Fitting a helical minibinder to a ParE-like toxin

An arginine reaches out from a strand on the surface of our target, a bacterial ParE-like toxin domain-containing protein. More positively charged residues lie nearby, along with a patch of isoleucines and a short helix carrying a tyrosine. The binder has 76 residues in three helices. All structures and outcomes here are computed, not measured in a laboratory.

Target: MISHTTDRFRKALKELPDHIQHQAKVAFELWKKNPYHPSLRFKQIHSSKPIYSVRIGRGYRAIGVQEDEVMIWFWIGSHADYDKLITQI

Starting binder: EVEELERELTRLQRRAERAEARAPRGSRRERRLMIIAAFAATIDDWVDEEAETPEGRRLLRRMLRRLARALRRAEQ

Folding the sequences together gives this model.
């Protein structure tokens, strides 16, 4: 499965602490090799649509949508970033 | 206490998905409801990391309250 990111995702990632950016890189490299590794907590978060989350670290998640054989990561953030997103949608 | 939080998140997710199914296909409303449902499940996943402290439980309930508010707005 191929991994892509949106402009919004990349901008959000750059605003995170440096150690979280590193953890994200490690998590996505692991996801490419073994998406079912237990540390990733990779799982569908919608009962019917192909929307998934992956654990970046304590209190941080990334969210993607699968289209065909491509995962498109469109959100990454913490609890605090969640509050910002909810007000924008 | 934690089990009640998880039940509330499950109910909120189900309500959001039902409203999503009724929204016009391809609409902004459908997309908003889909995201709300996804975030209910994401908060539920955070319970394992945050619910052991009073601060974490307060955080999770605040997030749930804000998500429920967003759902009510999207249903109007």
């Amino acid at each position: 499965m191929i991994s892509h990111t949106t402009d919004r995702f990349r901008k959000a990632l750059k605003e995170l602490p440096d150690h979280i950016q590193h953890q994200a890189k490690v998590a996505f490299e692991l996801w490419k090799k073994n998406p079912y590794h237990p540390s990733l907590r990779f799982k569908q978060i919608h009962s019917s649509k192909p929307i998934y989350s992956v654990r970046i670290g304590r209190g941080y998640r990334a969210i993607g949508v699968q289209e065909d054989e491509v995962m498109i990561w469109f959100w990454i953030g913490s609890h605090a970033d969640y509050d910002k997103l909810i007000t924008q949608i | 206490e934690v089990e009640e939080l998880e039940r509330e998140l499950t109910r909120l997710q189900r309500r959001a998905e039902r409203a999503e199914a009724r929204a016009p296909r391809g609409s902004r409303r459908e997309r908003r409801l889909m995201i709300i449902a996804a975030f209910a499940a994401t908060i539920d996943d955070w319970v394992d990391e945050e619910a052991e402290t009073p601060e974490g439980r307060r955080l999770l309930r605040r997030m749930l309250r804000r998500l429920a508010r967003a759902l009510r707005r999207a249903e109007q």

Each round mutates the current lead, initially the starting binder, and is compared with it.

The first round changes Arg66 to Ile in the binder's third helix, where the arginine forms a salt bridge with target Asp83. The mutation likely disfavors complex formation, and strongly. Isoleucine touches target Asp83 and Ile86, but this partly polar spot may prefer a flexible, polar side chain.

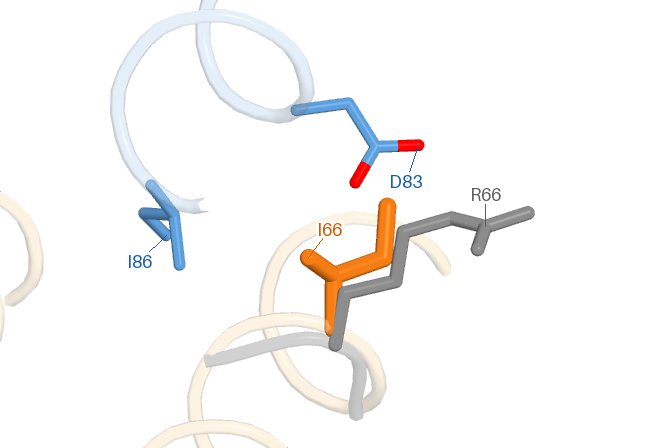
Arg66 to Ile beside target Asp83 and Ile86, with the old side chain gray, the new one orange and target residues blue. Dashes in these pictures mark polar contacts in a single prediction; the text follows the consensus of the predictions, so the two can differ.

Next, the same Asp83 partner changes from Arg66 to Trp. This binder plausibly binds much worse. The tryptophan cannot be placed with confidence, so the contacts offer no explanation.

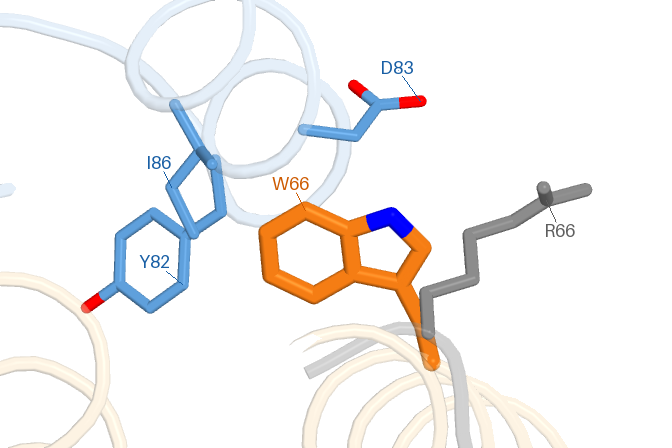
Arg66 to Trp near target Tyr82, Asp83 and Ile86.

Glu49 to Asp shortens an acid in the second helix that pairs with target Arg55 and Arg61 and meets Arg58 and Gly59. The modeled complex suggests tighter binding, and this becomes the current lead. Aspartate keeps those contacts and adds a salt bridge to target Arg41. The shorter chain may center its charge better among the arginines.

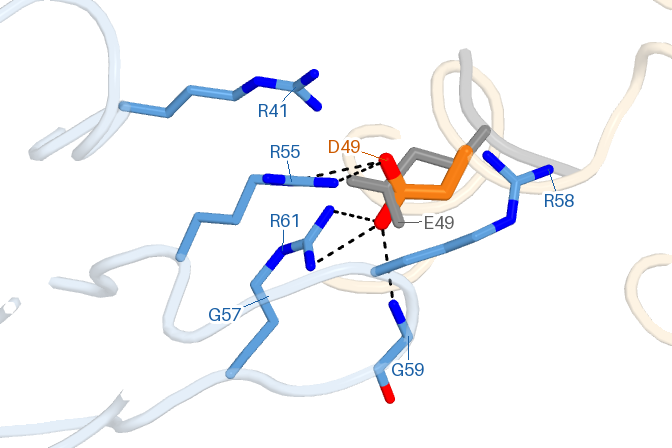
Glu49 to Asp among target Arg41, Arg55, Arg58, Gly59 and Arg61.

Glu30 to Lys reverses a second-helix charge that pairs with target Lys49. It makes for a far worse predicted binder. The new lysine finds no lasting contact, and repulsion between the two lysines is a likely cause.

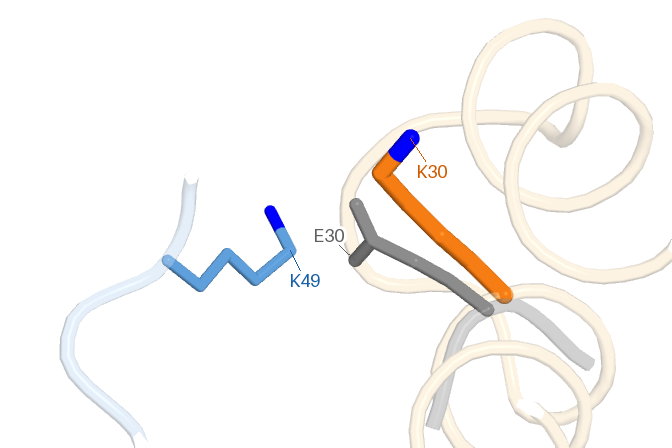
Glu30 to Lys near target Lys49.

Ala38 to Val enlarges a small second-helix side chain resting against target Ile45. Predicted affinity is gained, and the mutation is kept. Valine also reaches target Ile51 and Ile63, probably filling hydrophobic space that alanine leaves empty.

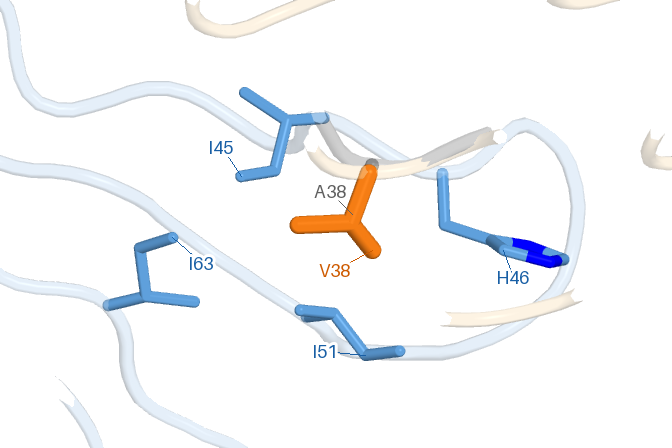
Ala38 to Val beside target Ile45, Ile51 and Ile63.

Three mutations now arrive together: Leu12 to Ile, Val38 to Ile and Thr42 to Val. Leu12, in the first helix, has no regular target contact, Val38 sits in the isoleucine patch, and Thr42 lies against target Arg61. Binding probably improves, and all three enter the current lead. Binder Ile38 adds target His46, Val42 adds target Ile63, and Ile12 stays out of contact. Fuller hydrophobic packing is a reasonable explanation, though no single mutation can be credited.

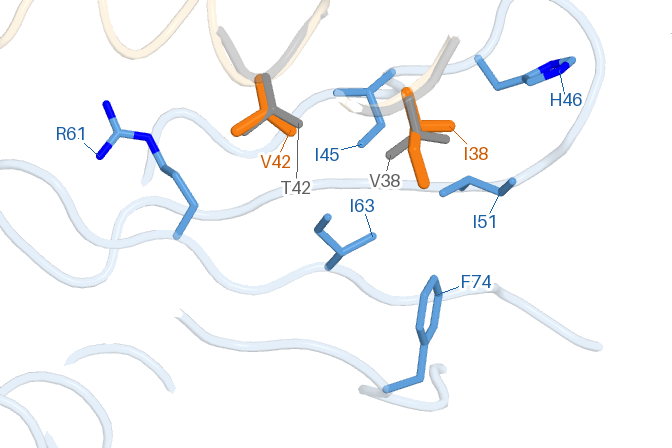
Val38 to Ile and Thr42 to Val with target Ile45, His46, Ile51, Arg61 and Ile63.

Glu20 to Tyr replaces a first-helix acid that hydrogen bonds to target His46 and pairs with target Lys49. This likely weakens the complex a great deal. Tyrosine hydrogen bonds to the lysine but loses the histidine, and binder Glu30 loses its salt bridge too. A neutral ring seems a poor substitute for a carboxylate here.

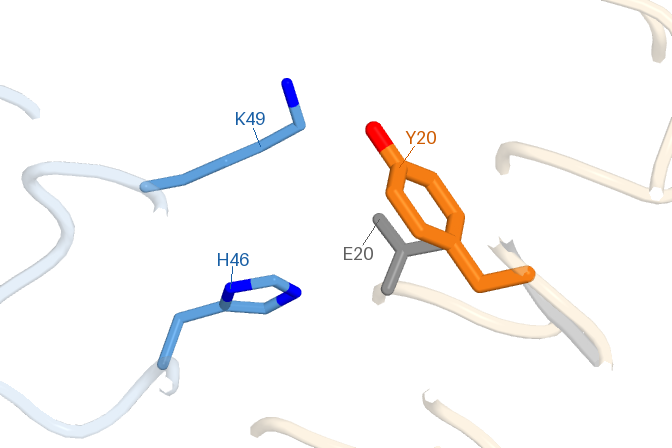
Glu20 to Tyr beside target His46 and Lys49.

Ala70 to Val enlarges a third-helix residue touching target Ile86. The binder plausibly binds about the same, so alanine stays. Valine also reaches target Ile89, but binder Arg66 and Leu67 each lose some contact, which may cancel the benefit.

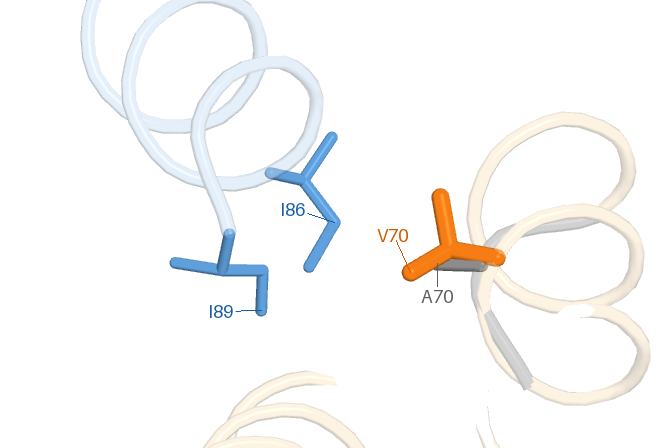
Ala70 to Val beside target Ile86 and Ile89.

Glu50 to Asp shortens a second-helix acid that, in the current lead, pairs with target Arg58. The model suggests little change in binding, and the mutation is not kept. Aspartate hydrogen bonds to target His79 instead, perhaps an even trade.

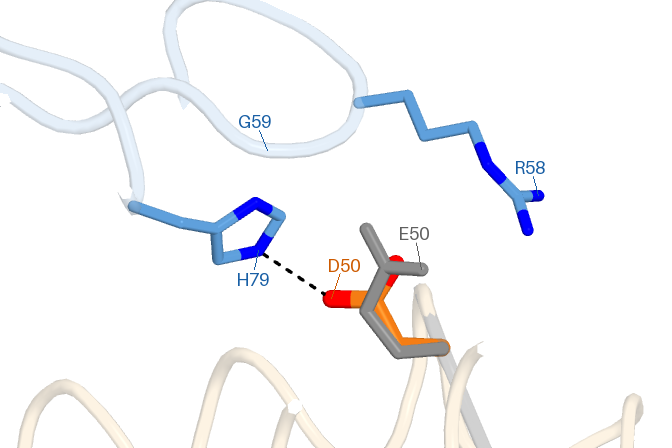
Glu50 to Asp near target Arg58, Gly59 and His79.

Arg66 to Glu reverses the charge that pairs with target Asp83, on a side chain that now also touches target Ile86. It makes for an essentially unchanged predicted binder, and arginine stays. Glutamate keeps the Ile86 contact while sitting near the like-charged Asp83, so the salt bridge looks dispensable. The earlier losses with isoleucine and tryptophan may reflect shape or hydrophobicity, although they come from a different lead.

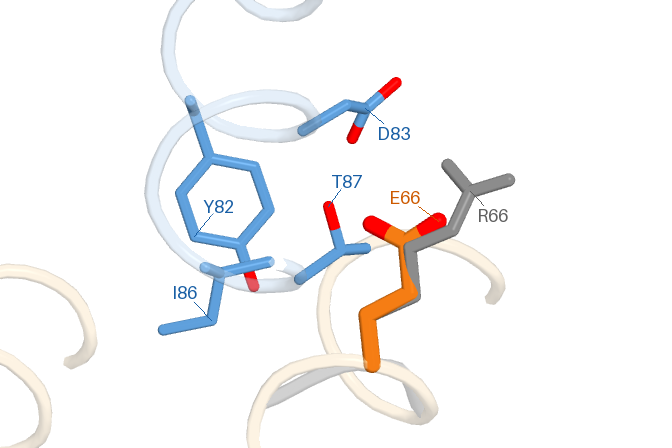
Arg66 to Glu near target Asp83 and Ile86.

Glu20 to Ala removes the carboxylate that engages target His46 and Lys49. Predicted affinity is lost, though less than with tyrosine. Alanine makes no lasting contact, and the salt bridge from binder Glu30 disappears again. Both substitutions suggest that this acid helps hold the target's loop against the binder.

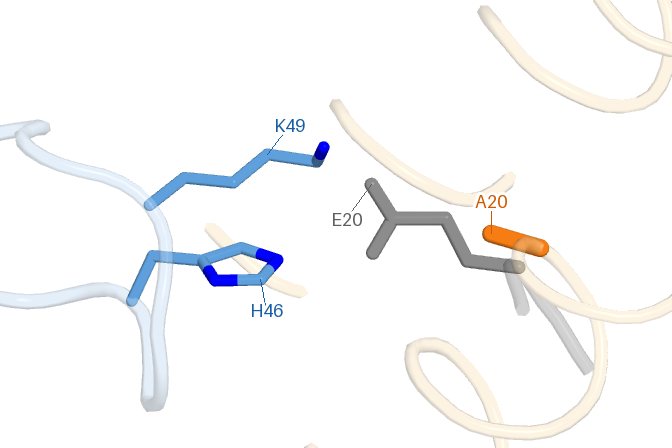
Glu20 to Ala near target His46 and Lys49.

Asp45 to Val changes a second-helix residue that forms salt bridges with target Arg41, Lys43 and Arg61. Binding probably deteriorates sharply. Valine still touches Lys43 and Arg61 but cannot balance their charge, and binder Asp49 loses its link to target Arg41. This basic cluster appears to need an acid at its center.

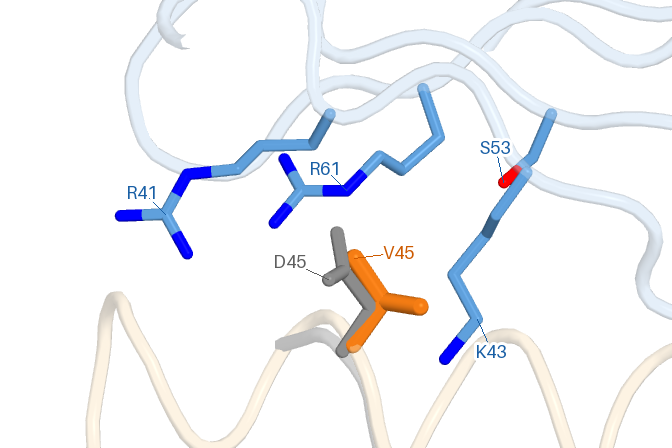
Asp45 to Val among target Arg41, Lys43 and Arg61.

Next door, Trp46 to Gln replaces a ring that lies against target Gly59, Arg61, Ser78, His79 and Tyr82 and hydrogen bonds to the Gly59 backbone. The mutation likely disfavors complex formation by a wide margin. Glutamine retains only Arg61 and Tyr82. Its hydrogen bond to that tyrosine apparently cannot make up for the ring's broad surface.

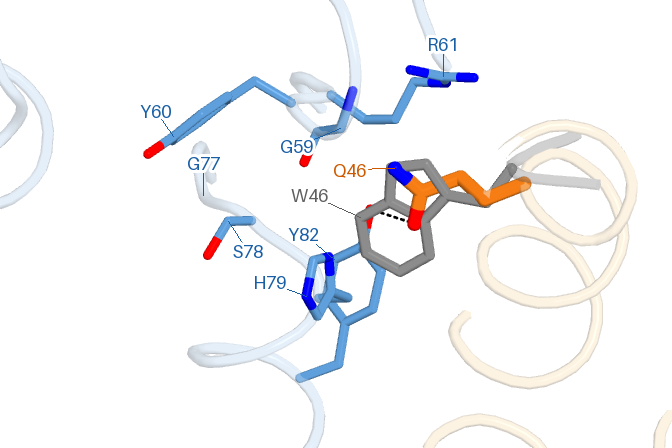
Trp46 to Gln with target Gly59, Arg61, Ser78, His79 and Tyr82.

Trp46 to Met puts a flexible, hydrophobic chain into that same pocket between target Gly59 and Tyr82. This binder plausibly binds far worse. Methionine touches only target His79, and the binder's first helix loses some contact with target His46. Hydrophobicity alone seems insufficient without the size, flatness and hydrogen bond of tryptophan.

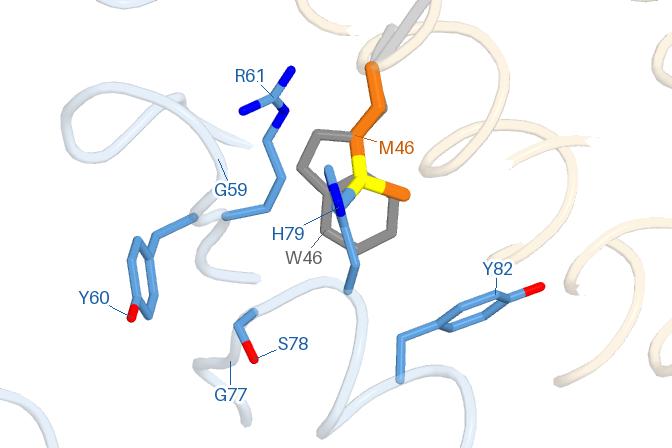
Trp46 to Met with target Gly59, Arg61, Ser78, His79 and Tyr82.

Leu59 to Tyr alters a third-helix residue leaning on target His79. The modeled complex suggests looser binding. Tyrosine touches the same histidine and nothing new, so the contacts do not explain the loss.

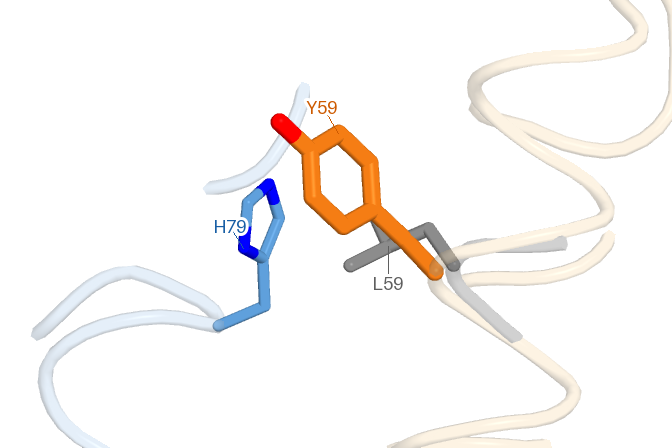
Leu59 to Tyr beside target His79.

Another round combines Ala37 to Glu, Glu50 to Val and Arg66 to Glu. Ala37, in the second helix, only grazes target Ile45 and His46, while Glu50 pairs with target Arg58 and Arg66 with target Asp83. Together they make for a worse predicted binder. Glu37 hydrogen bonds to target His46 and Ser47, but binder Gln13 and Glu17 lose contacts with that loop, and Val50 and Glu66 only brush the target. Since Glu66 alone is about neutral, suspicion falls on the other two mutations or on the combination.

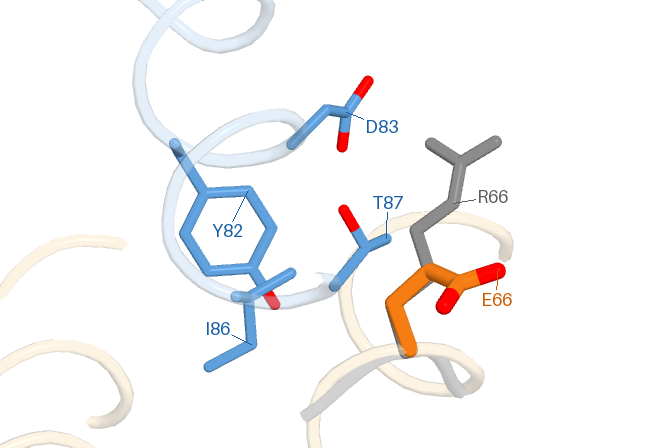
Arg66 to Glu near target Tyr82, Asp83, Ile86 and Thr87.

Glu30 to Gln neutralizes the acid that pairs with target Lys49. Predicted affinity is neither clearly gained nor lost, and glutamate stays. Glutamine makes no lasting contact, so this salt bridge seems optional. That supports repulsion as the reason for the earlier drop with lysine.

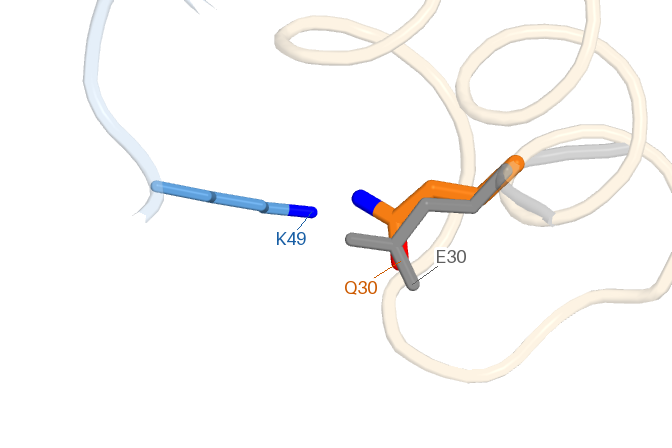
Glu30 to Gln near target Lys49.

The best design overall comes from round six and carries Leu12 to Ile, Ala38 to Ile, Thr42 to Val and Glu49 to Asp. It is predicted to bind far better than the starting binder, with a confidently modeled interface.

Final binder: EVEELERELTRIQRRAERAEARAPRGSRRERRLMIIAIFAAVIDDWVDDEAETPEGRRLLRRMLRRLARALRRAEQ

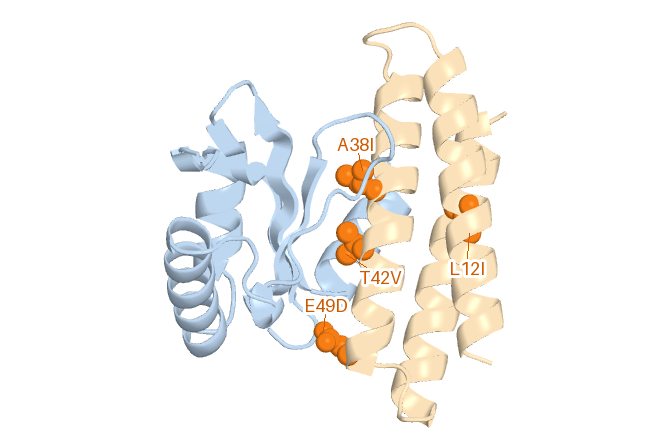
The whole final complex, with the target pale blue, the binder pale orange and side chains that differ from the start as orange spheres.

For this target, the predictions favor a second helix that combines well-placed acids with close hydrophobic packing. Binder positions 45 and 49 do best with aspartate facing the basic cluster around target Arg41 and Arg61, and position 46 with tryptophan between target Gly59 and Tyr82. Position 38 favors a branched hydrophobic side chain against target Ile45, Ile51 and Ile63, with valine at 42 a plausible companion. In the first helix, glutamate is preferred at 20, facing target His46 and Lys49. Binder Phe39 also covers target Ile63, Trp75, Tyr82 and Leu85, but is never varied.

The edges are more forgiving, accepting glutamate or glutamine at binder position 30, either acid at 50, arginine or glutamate at 66, and alanine or valine at 70. The predictions argue against removing the acids at 20 and 45, shrinking Trp46, placing a positive charge at 30, or using tyrosine at 59 or bulky hydrophobic side chains at 66.